Design review of a minibinder against a Thermoprotei DUF86 protein

The target is a DUF86 domain-containing protein from Thermoprotei. Its binding site spans helical stretches near both ends of the chain and the C-terminal loop, and mixes hydrophobic side chains with acidic and basic ones.

Target sequence: MGKIEYLLKLIDENLRLLDAKLEETTAEKLVDDPFALNSVLHILQISAQALIDLASHVAAEAGLGVVEKYSSIPVLLAEKEVLDRDRAVLFRKIIGFRHVVVHGYAKVSKRLVLKILEERKYRDILDIALRIAEWAMDKGLDP

Starting binder sequence: QKYAGRREREEYIALFRFFFKAFQRYLKKYAKSKAAGNPKKTKKAYKKLKSLAEALKKAKKLLQ

Co-folded model of the target and the binder:
């Protein structure tokens, strides 16, 4: 299985877990239950990491540059016209959220997580991933 | 919700499109390597086609 194919599947499958869970219960109940909140944060973190890995892989394979900081990846992709500016801003926010989840779990805003779930904002991760993957396909990169 | 379903449908269409383009590319690679008599590359391309066919089937189901 190609790396782009694998990462798209991973993102899609994890985000669909959130979709399915929100059909069974409310975002508020998920956030208010520590066990459920941990599961939600893990799913979001895995999905955000997969997006970062996809973007890094595409940038390297297309010769766009090697970035040492995750936060530099969206800027590079916007400069190279892989992503429009709005998506690059969203991608940078996703990276920032993932950083807090990984390094500052106790500081994660429950209100922000509630908004992410209620508004299905986690779908932005897949939307950005698809734009990057489509660009890569058009450039002839291995899927 | 009707609005939420529309966004998800557009994303599933994009997933299908990506996997379809990948499938077409590996179909050409399969044909080329088979014509060249390269069994190692032919087998590798075939495994990719099987994986992509499963991905296409799943993506199509999500659109239904």
């Amino acid at each position: 299985m190609g790396k782009i194919e694998y990462l798209l599947k991973l993102i899609d499958e994890n985000l669909r877990l959130l979709d399915a869970k929100l059909e069974e219960t409310t975002a508020e109940k998920l956030v208010d239950d520590p066990f459920a909140l941990n599961s939600v944060l893990h799913i979001l973190q895995i999905s955000a990491q997969a997006l970062i890995d996809l973007a890094s892989h595409v940038a390297a394979e297309a010769g766009l540059g090697v970035v040492e900081k995750y936060s530099s990846i969206p800027v590079l992709l916007a400069e190279k016209e892989v992503l429009d500016r709005d998506r690059a801003v969203l991608f940078r926010k996703i990276i920032g959220f993932r950083h807090v989840v990984v390094h500052g779990y106790a500081k994660v805003s429950k209100r922000l997580v509630l908004k992410i779930l209620e508004e299905r904002k986690y779908r932005d991760i897949l939307d950005i991933a698809l734009r990057i993957a489509e660009w890569a396909m058009d450039k002839g990169l291995d899927p | 919700q009707k609005y939420a379903g529309r966004r998800e449908r557009e994303e599933y269409i994009a997933l299908f499109r990506f996997f379809f383009k990948a499938f077409q590319r590996y179909l050409k690679k399969y044909a080329k390597s088979k014509a060249a008599g390269n069994p190692k590359k032919t087998k590798k391309a075939y495994k990719k086609l099987k994986s992509l066919a499963e991905a296409l089937k799943k993506a199509k189901k999500l659109l239904q």

The binder has 64 residues and meets the target with two helices. Each step makes one substitution in the incumbent, the best design so far, and is judged against it. All structures and outcomes here come from computation, and none has been measured in an experiment.

1. A14R replaces an alanine in the binder's first helix that rests against target Leu130. The variant's predicted affinity rises far above that of the starting design. Arg14 keeps the leucine contact and forms salt bridges with target Asp127 and Glu134. Pairing with these acids likely outweighs both the proximity of target Arg87 and the loss of binder Lys21's bridge to target Asp138. A14R is carried forward.

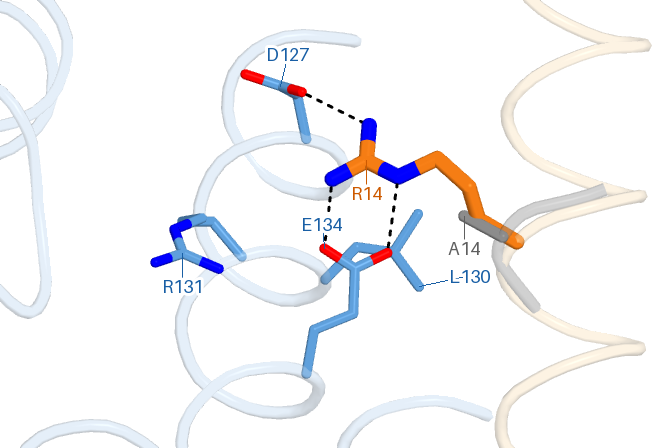
A14R, with the old side chain in gray, the new one in orange, and target Asp127, Leu130, Arg131 and Glu134 in blue. The close-ups each come from a single predicted structure, whose polar contacts are dashed; the text counts only contacts that most of the models share.

2. S51E changes a serine in the binder's second helix that hydrogen-bonds to target Glu5. The prediction is a worse binder. Glu51 finds no lasting partner, and binder Tyr26 and Lys48 lose their polar links to target Asp142. The likely problem is that a hydrogen-bond donor has become a negative charge beside an acidic patch. Ser51 stays.

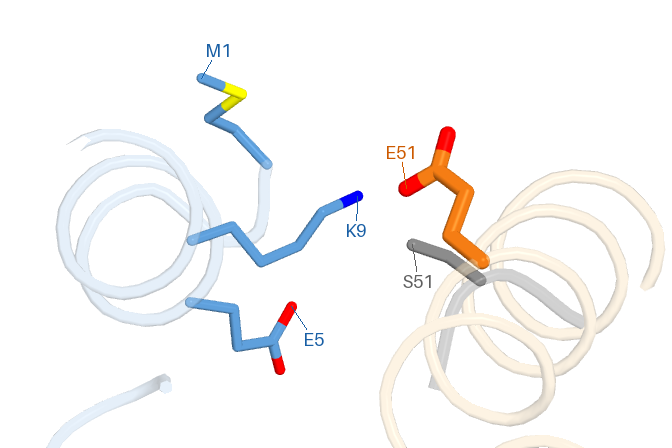
S51E with target Met1, Glu5 and Lys9.

3. A22G removes a methyl group in the first helix that lies against target Pro143. When it is introduced, the modelled complex is about as tight as before. Gly22 only grazes target Met137 and Pro143, which suggests that the methyl contact contributes little. The incumbent keeps Ala22.

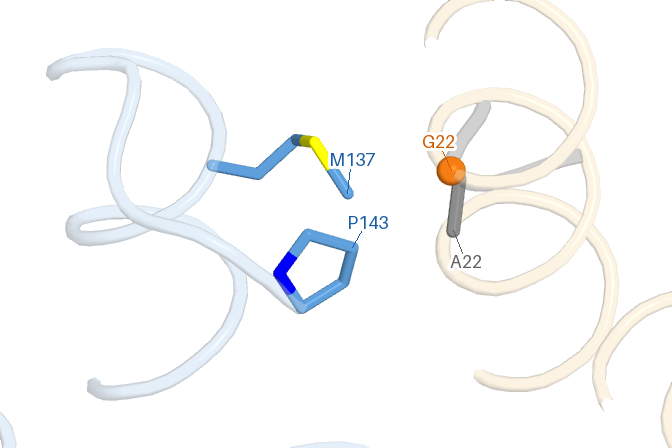
A22G with target Met137 and Pro143.

4. F19W enlarges an aromatic residue in the first helix that sits against target Glu5 and Lys9. With F19W, the binder is predicted to bind much less avidly. Trp19 still meets target Glu5 but touches Leu8 in place of Lys9. The bulkier indole may fit poorly in a space that suits a phenyl ring, though the contacts alone do not explain so large a drop. Phe19 stays.

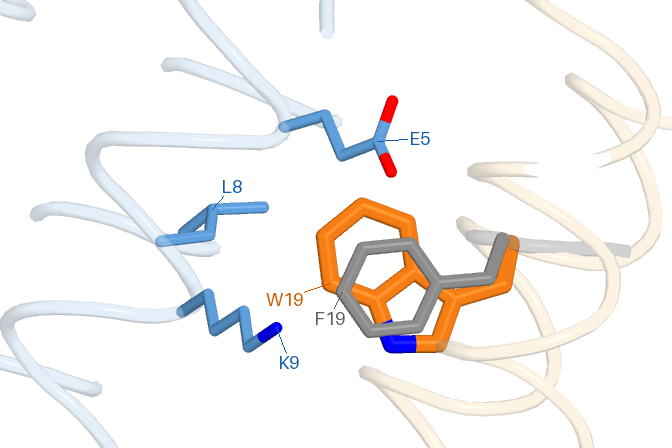
F19W with target Glu5, Leu8 and Lys9.

5. E11Q neutralizes a glutamate in the first helix that forms a salt bridge with target Arg123, touches Leu126 and Leu130, and lies near the like charge of Asp127. For this variant, we'd expect binding to be stronger than the incumbent's. Gln11 keeps the leucine contacts and hydrogen-bonds to both the side chain and the backbone of target Arg123. Binder Arg7 gains contact with target Asp124, while binder Glu8 loses a bridge to Arg123. The amide probably relieves repulsion while retaining the reach to bond with the arginine. E11Q joins A14R in the incumbent.

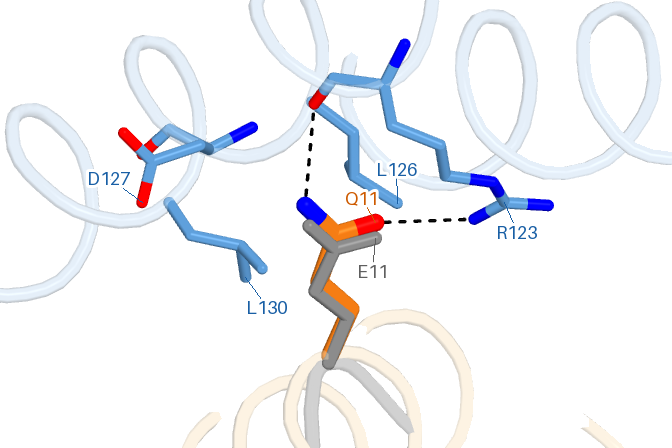
E11Q with target Arg123, Leu126, Asp127 and Leu130.

6. K2R alters a lysine in the binder's N-terminal loop that has no persistent contact with the target. The variant's computed affinity stays roughly level with the incumbent's. Arg2 forms a salt bridge with target Glu23, but an ion pair made from a loop at the edge of the site may be too exposed and mobile to add much. Lys2 is retained.

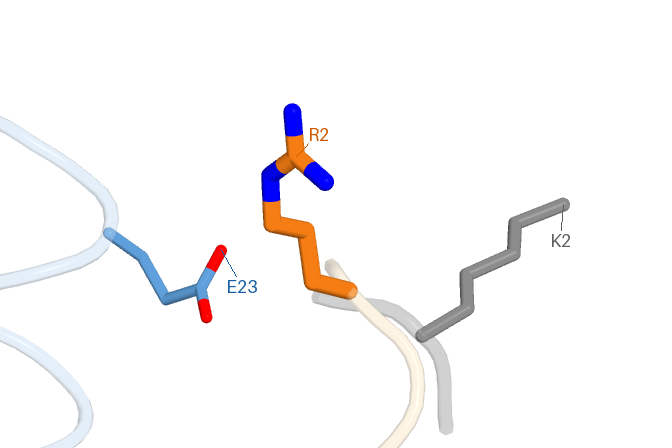
K2R with target Glu23.

7. L62S replaces a leucine late in the second helix that leans on target Arg16. The prediction is essentially no change in binding. Ser62 hydrogen-bonds to that arginine, binder Lys58 also comes against it, and binder Tyr12 gains a hydrogen bond to target Arg123. These gains plausibly offset the lost leucine packing. The incumbent keeps Leu62.

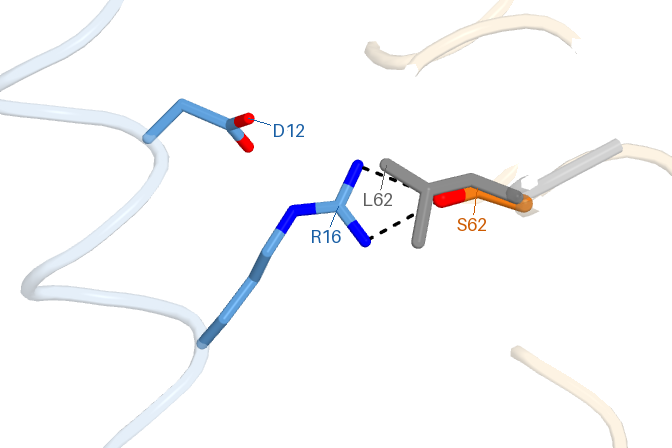
L62S with target Asp12 and Arg16.

8. Q1N shortens the binder's first residue, which only brushes target Glu23. With this substitution in place, the modelled complex is hardly different in strength. Asn1 has no regular partner on the target, and there was probably little to lose at this tip of the chain. Gln1 stays.

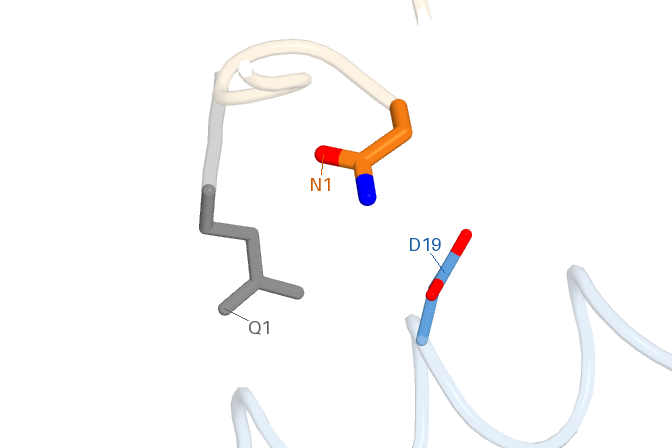
Q1N with target Asp19, the old binder superimposed on the new pose.

9. Y12W exchanges a tyrosine in the first helix that lies against target Arg16. With Y12W, the binder is expected to bind much as before. Trp12 preserves that contact and adds a hydrogen bond to target Asp12. Either ring seems to serve beside the arginine, and the new bond may only repay the cost of displacing water. The substitution is not kept.

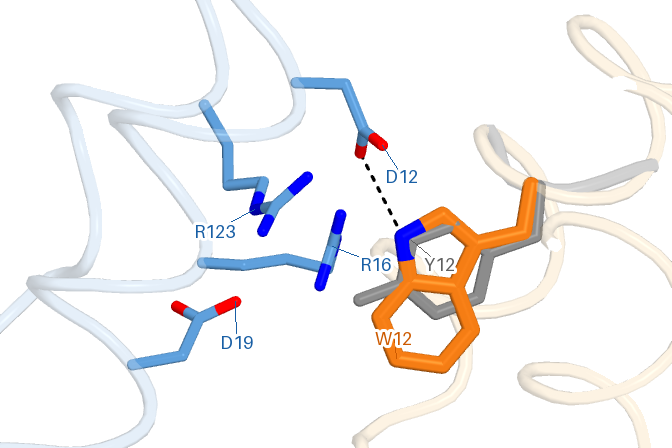
Y12W with target Asp12, Arg16, Asp19 and Arg123.

10. Q11N shortens the binder glutamine that hydrogen-bonds to target Arg123 and touches Leu126 and Leu130. We'd expect this variant to bind more weakly than the incumbent. Asn11 retains only the Leu130 contact, and binder Arg7 loses its packing with target Arg123 and Asp124, although binder Glu8 regains its bridge to Arg123. With one methylene fewer, the amide apparently cannot reach its partner. Gln11 stays.

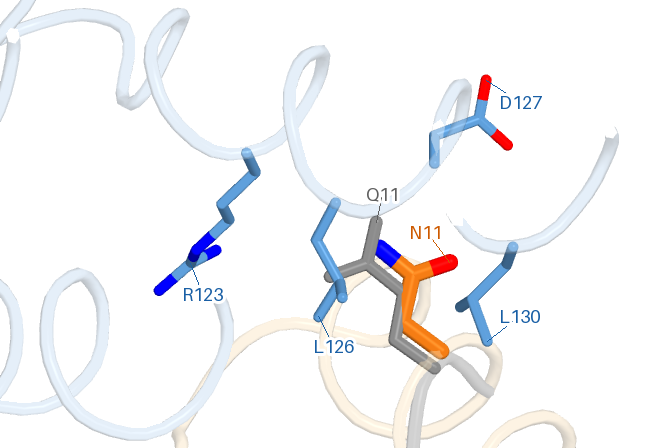
Q11N with target Arg123, Leu126, Asp127 and Leu130.

11. R14N replaces the binder arginine that pairs with target Asp127 and Glu134 and lies over Leu130. The variant's predicted affinity sinks below the incumbent's. Asn14 still touches the leucine but makes neither salt bridge, so a short, neutral side chain seems a poor substitute for a long, positive one. Arg14 stays.

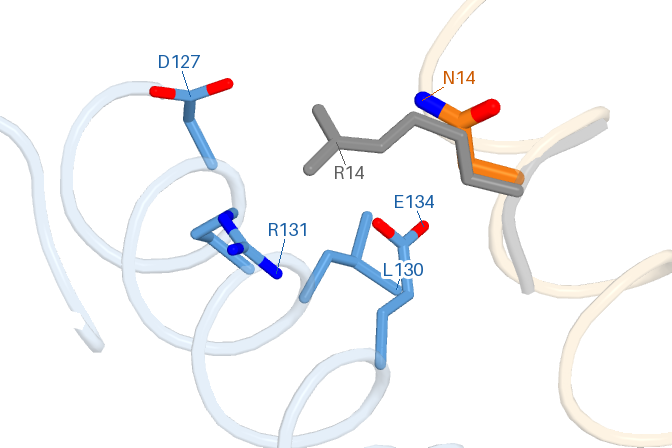
R14N with target Asp127, Leu130, Arg131 and Glu134.

12. L62M returns to the binder leucine beside target Arg16. The computed result is no real change in binding. Met62 rests against the same arginine, as might be expected of a similarly sized hydrophobic residue. Together with L62S, this points to a tolerant position. The incumbent is unchanged.

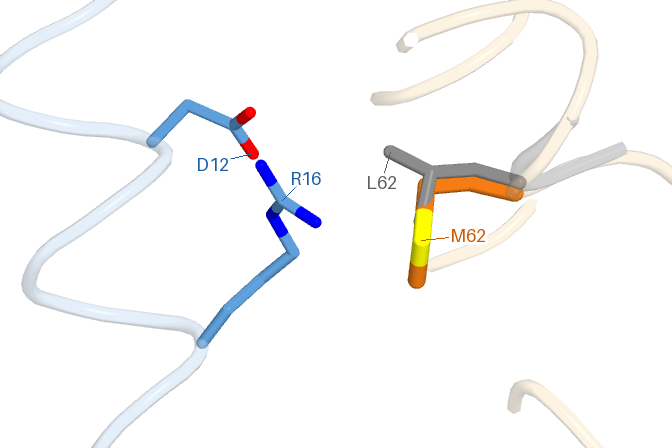
L62M with target Asp12 and Arg16.

13. L52N puts an amide in place of a leucine in the second helix that contacts target Glu5. When it is introduced, the predicted complex is weaker. Asn52 only skims target Met1 and Glu5. Binder Ser51 loses its hydrogen bond to Glu5, and binder Phe19 loses contact with target Lys9. Leucine's bulk likely helps seat this region, and new contacts, including a bridge from binder Lys29 to target Asp142, do not appear to compensate. Leu52 stays.

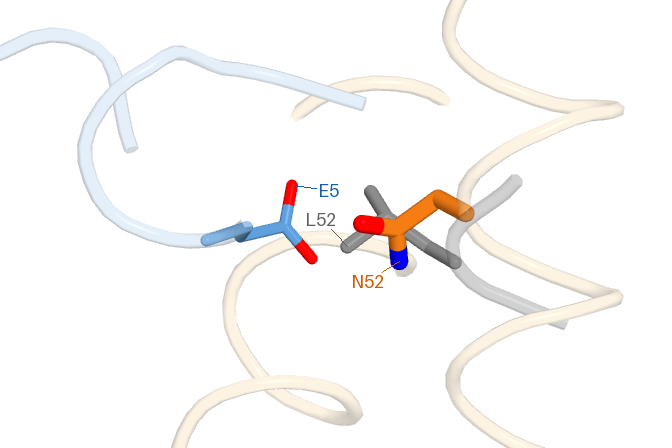
L52N with target Glu5.

14. Q11I swaps the binder glutamine bonded to target Arg123, and touching Leu126 and Leu130, for a branched hydrophobic residue. With Q11I, the binder is predicted to hold the target less avidly. Ile11 touches target Arg123 and Leu126 but makes no hydrogen bonds. Binder Arg7 again loses packing, and binder Lys48 switches from target Asp142 to Glu5. Read alongside Q11N, this suggests that the position needs both length and a polar tip. Gln11 is retained.

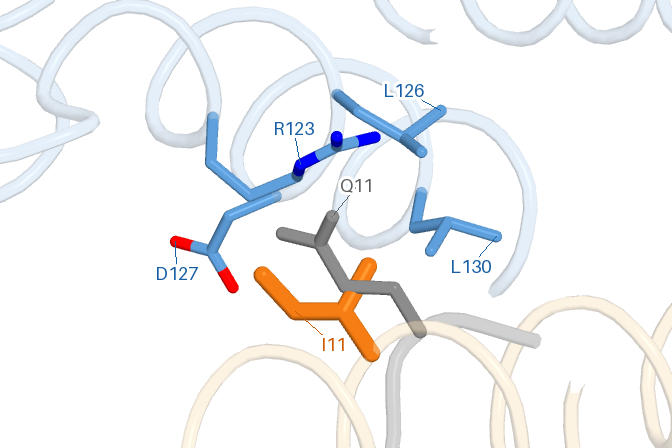
Q11I with target Arg123, Leu126, Asp127 and Leu130.

15. F18M replaces a ring in the first helix that nestles among target Ile4, Leu8, Ala133, Met137 and Pro143. For this variant, we'd expect binding to be far weaker than the incumbent's. Met18 touches target Ala133, Glu134 and Met137, but no longer Ile4, Leu8 or Pro143. The broad ring probably fills a hydrophobic pocket between the two ends of the target chain, whereas the slimmer methionine lines only one side. Phe18 stays.

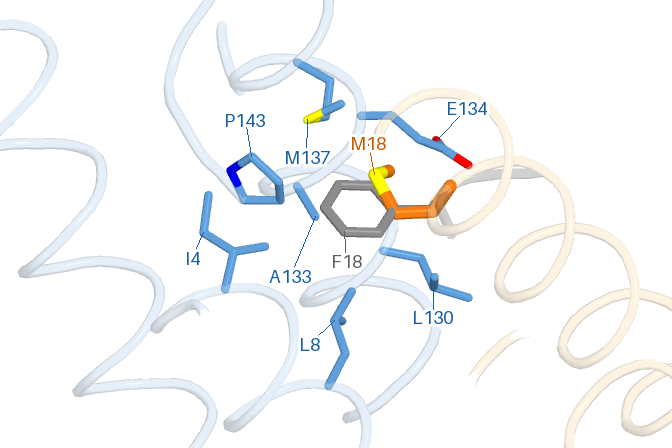
F18M with target Ile4, Leu8, Ala133, Glu134, Met137 and Pro143.

16. Y26R changes a tyrosine in the first helix that hydrogen-bonds to target Asp142 and rests on Pro143. The variant's modelled affinity falls far below the incumbent's. Arg26 forms salt bridges with target Glu5 and Asp142 and bonds to the Pro143 backbone, but the ring packing is gone. Binder Lys48, Ser51 and Phe19 also lose their respective contacts with target Asp142, Glu5 and Lys9. The arginine may be taking partners from other binder residues and unsettling the local fit. Tyr26 stays.

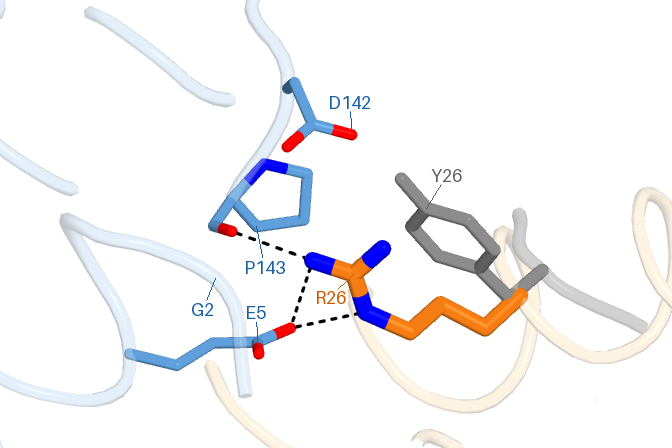
Y26R with target Gly2, Glu5, Asp142 and Pro143.

17. R14F places an aromatic ring where the binder's arginine covers target Leu130 and bridges to Asp127 and Glu134. The prediction is a poorer binder. Phe14 lies against target Leu130, Arg131 and Glu134, but the salt bridges disappear, and binder Lys21 loses contact with target Met137. As with R14N, the missing positive charge is the likely cause, and extra packing does not seem to replace it. Arg14 is retained.

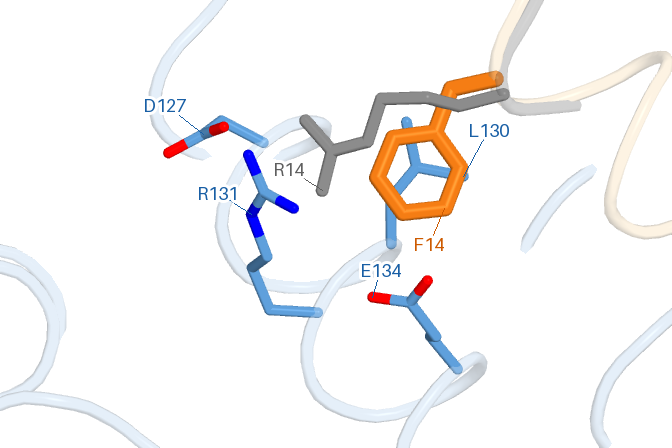
R14F with target Asp127, Leu130, Arg131 and Glu134.

The best design overall is A14R+E11Q. It is predicted to bind far better than the starting design, and its interface is modelled with confidence.

Final binder sequence: QKYAGRREREQYIRLFRFFFKAFQRYLKKYAKSKAAGNPKKTKKAYKKLKSLAEALKKAKKLLQ

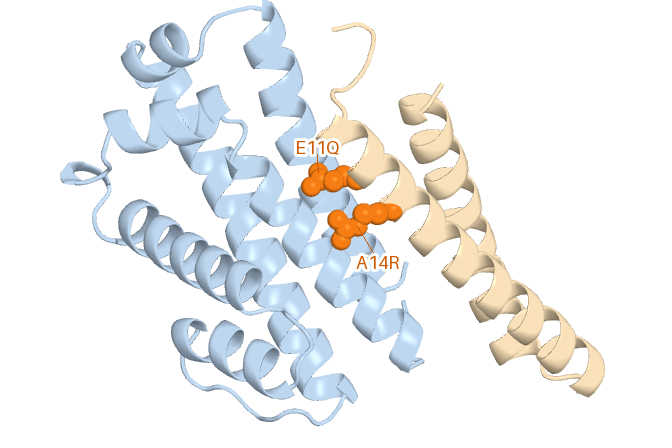
The whole final complex, with the target in pale blue, the binder in pale orange and the A14R+E11Q side chains as orange spheres.

The predictions favor a binder whose first helix lays aromatic side chains along the site. Binder Phe18 occupies the pocket formed by target Ile4, Leu8, Ala133, Met137 and Pro143, binder Phe19 lies against target Glu5 and Lys9, and binder Tyr26 engages target Asp142 and Pro143. Only one replacement is tested at each (methionine, tryptophan and arginine, respectively), but each carries a large predicted cost.

Around target Leu130, the predictions favor long polar side chains matched to the nearby charges. Binder position 14 does best with a positive arginine spanning target Asp127 and Glu134, and position 11 with a neutral glutamine that reaches target Arg123. On the binder's second helix, the small hydrogen-bond donor Ser51 and the hydrophobic Leu52 suit the surface at target Glu5.

The same predictions argue against acids at binder positions 11 and 51, a shorter or nonpolar residue at 11, an uncharged one at 14 and a small amide at 52. Binder positions 1, 2, 12, 22 and 62 tolerate the substitutions tried but gain nothing clear from them. An added salt bridge is not enough in itself: it appears to do little at the edge of the site, and it can come with much weaker predicted binding where existing contacts are displaced.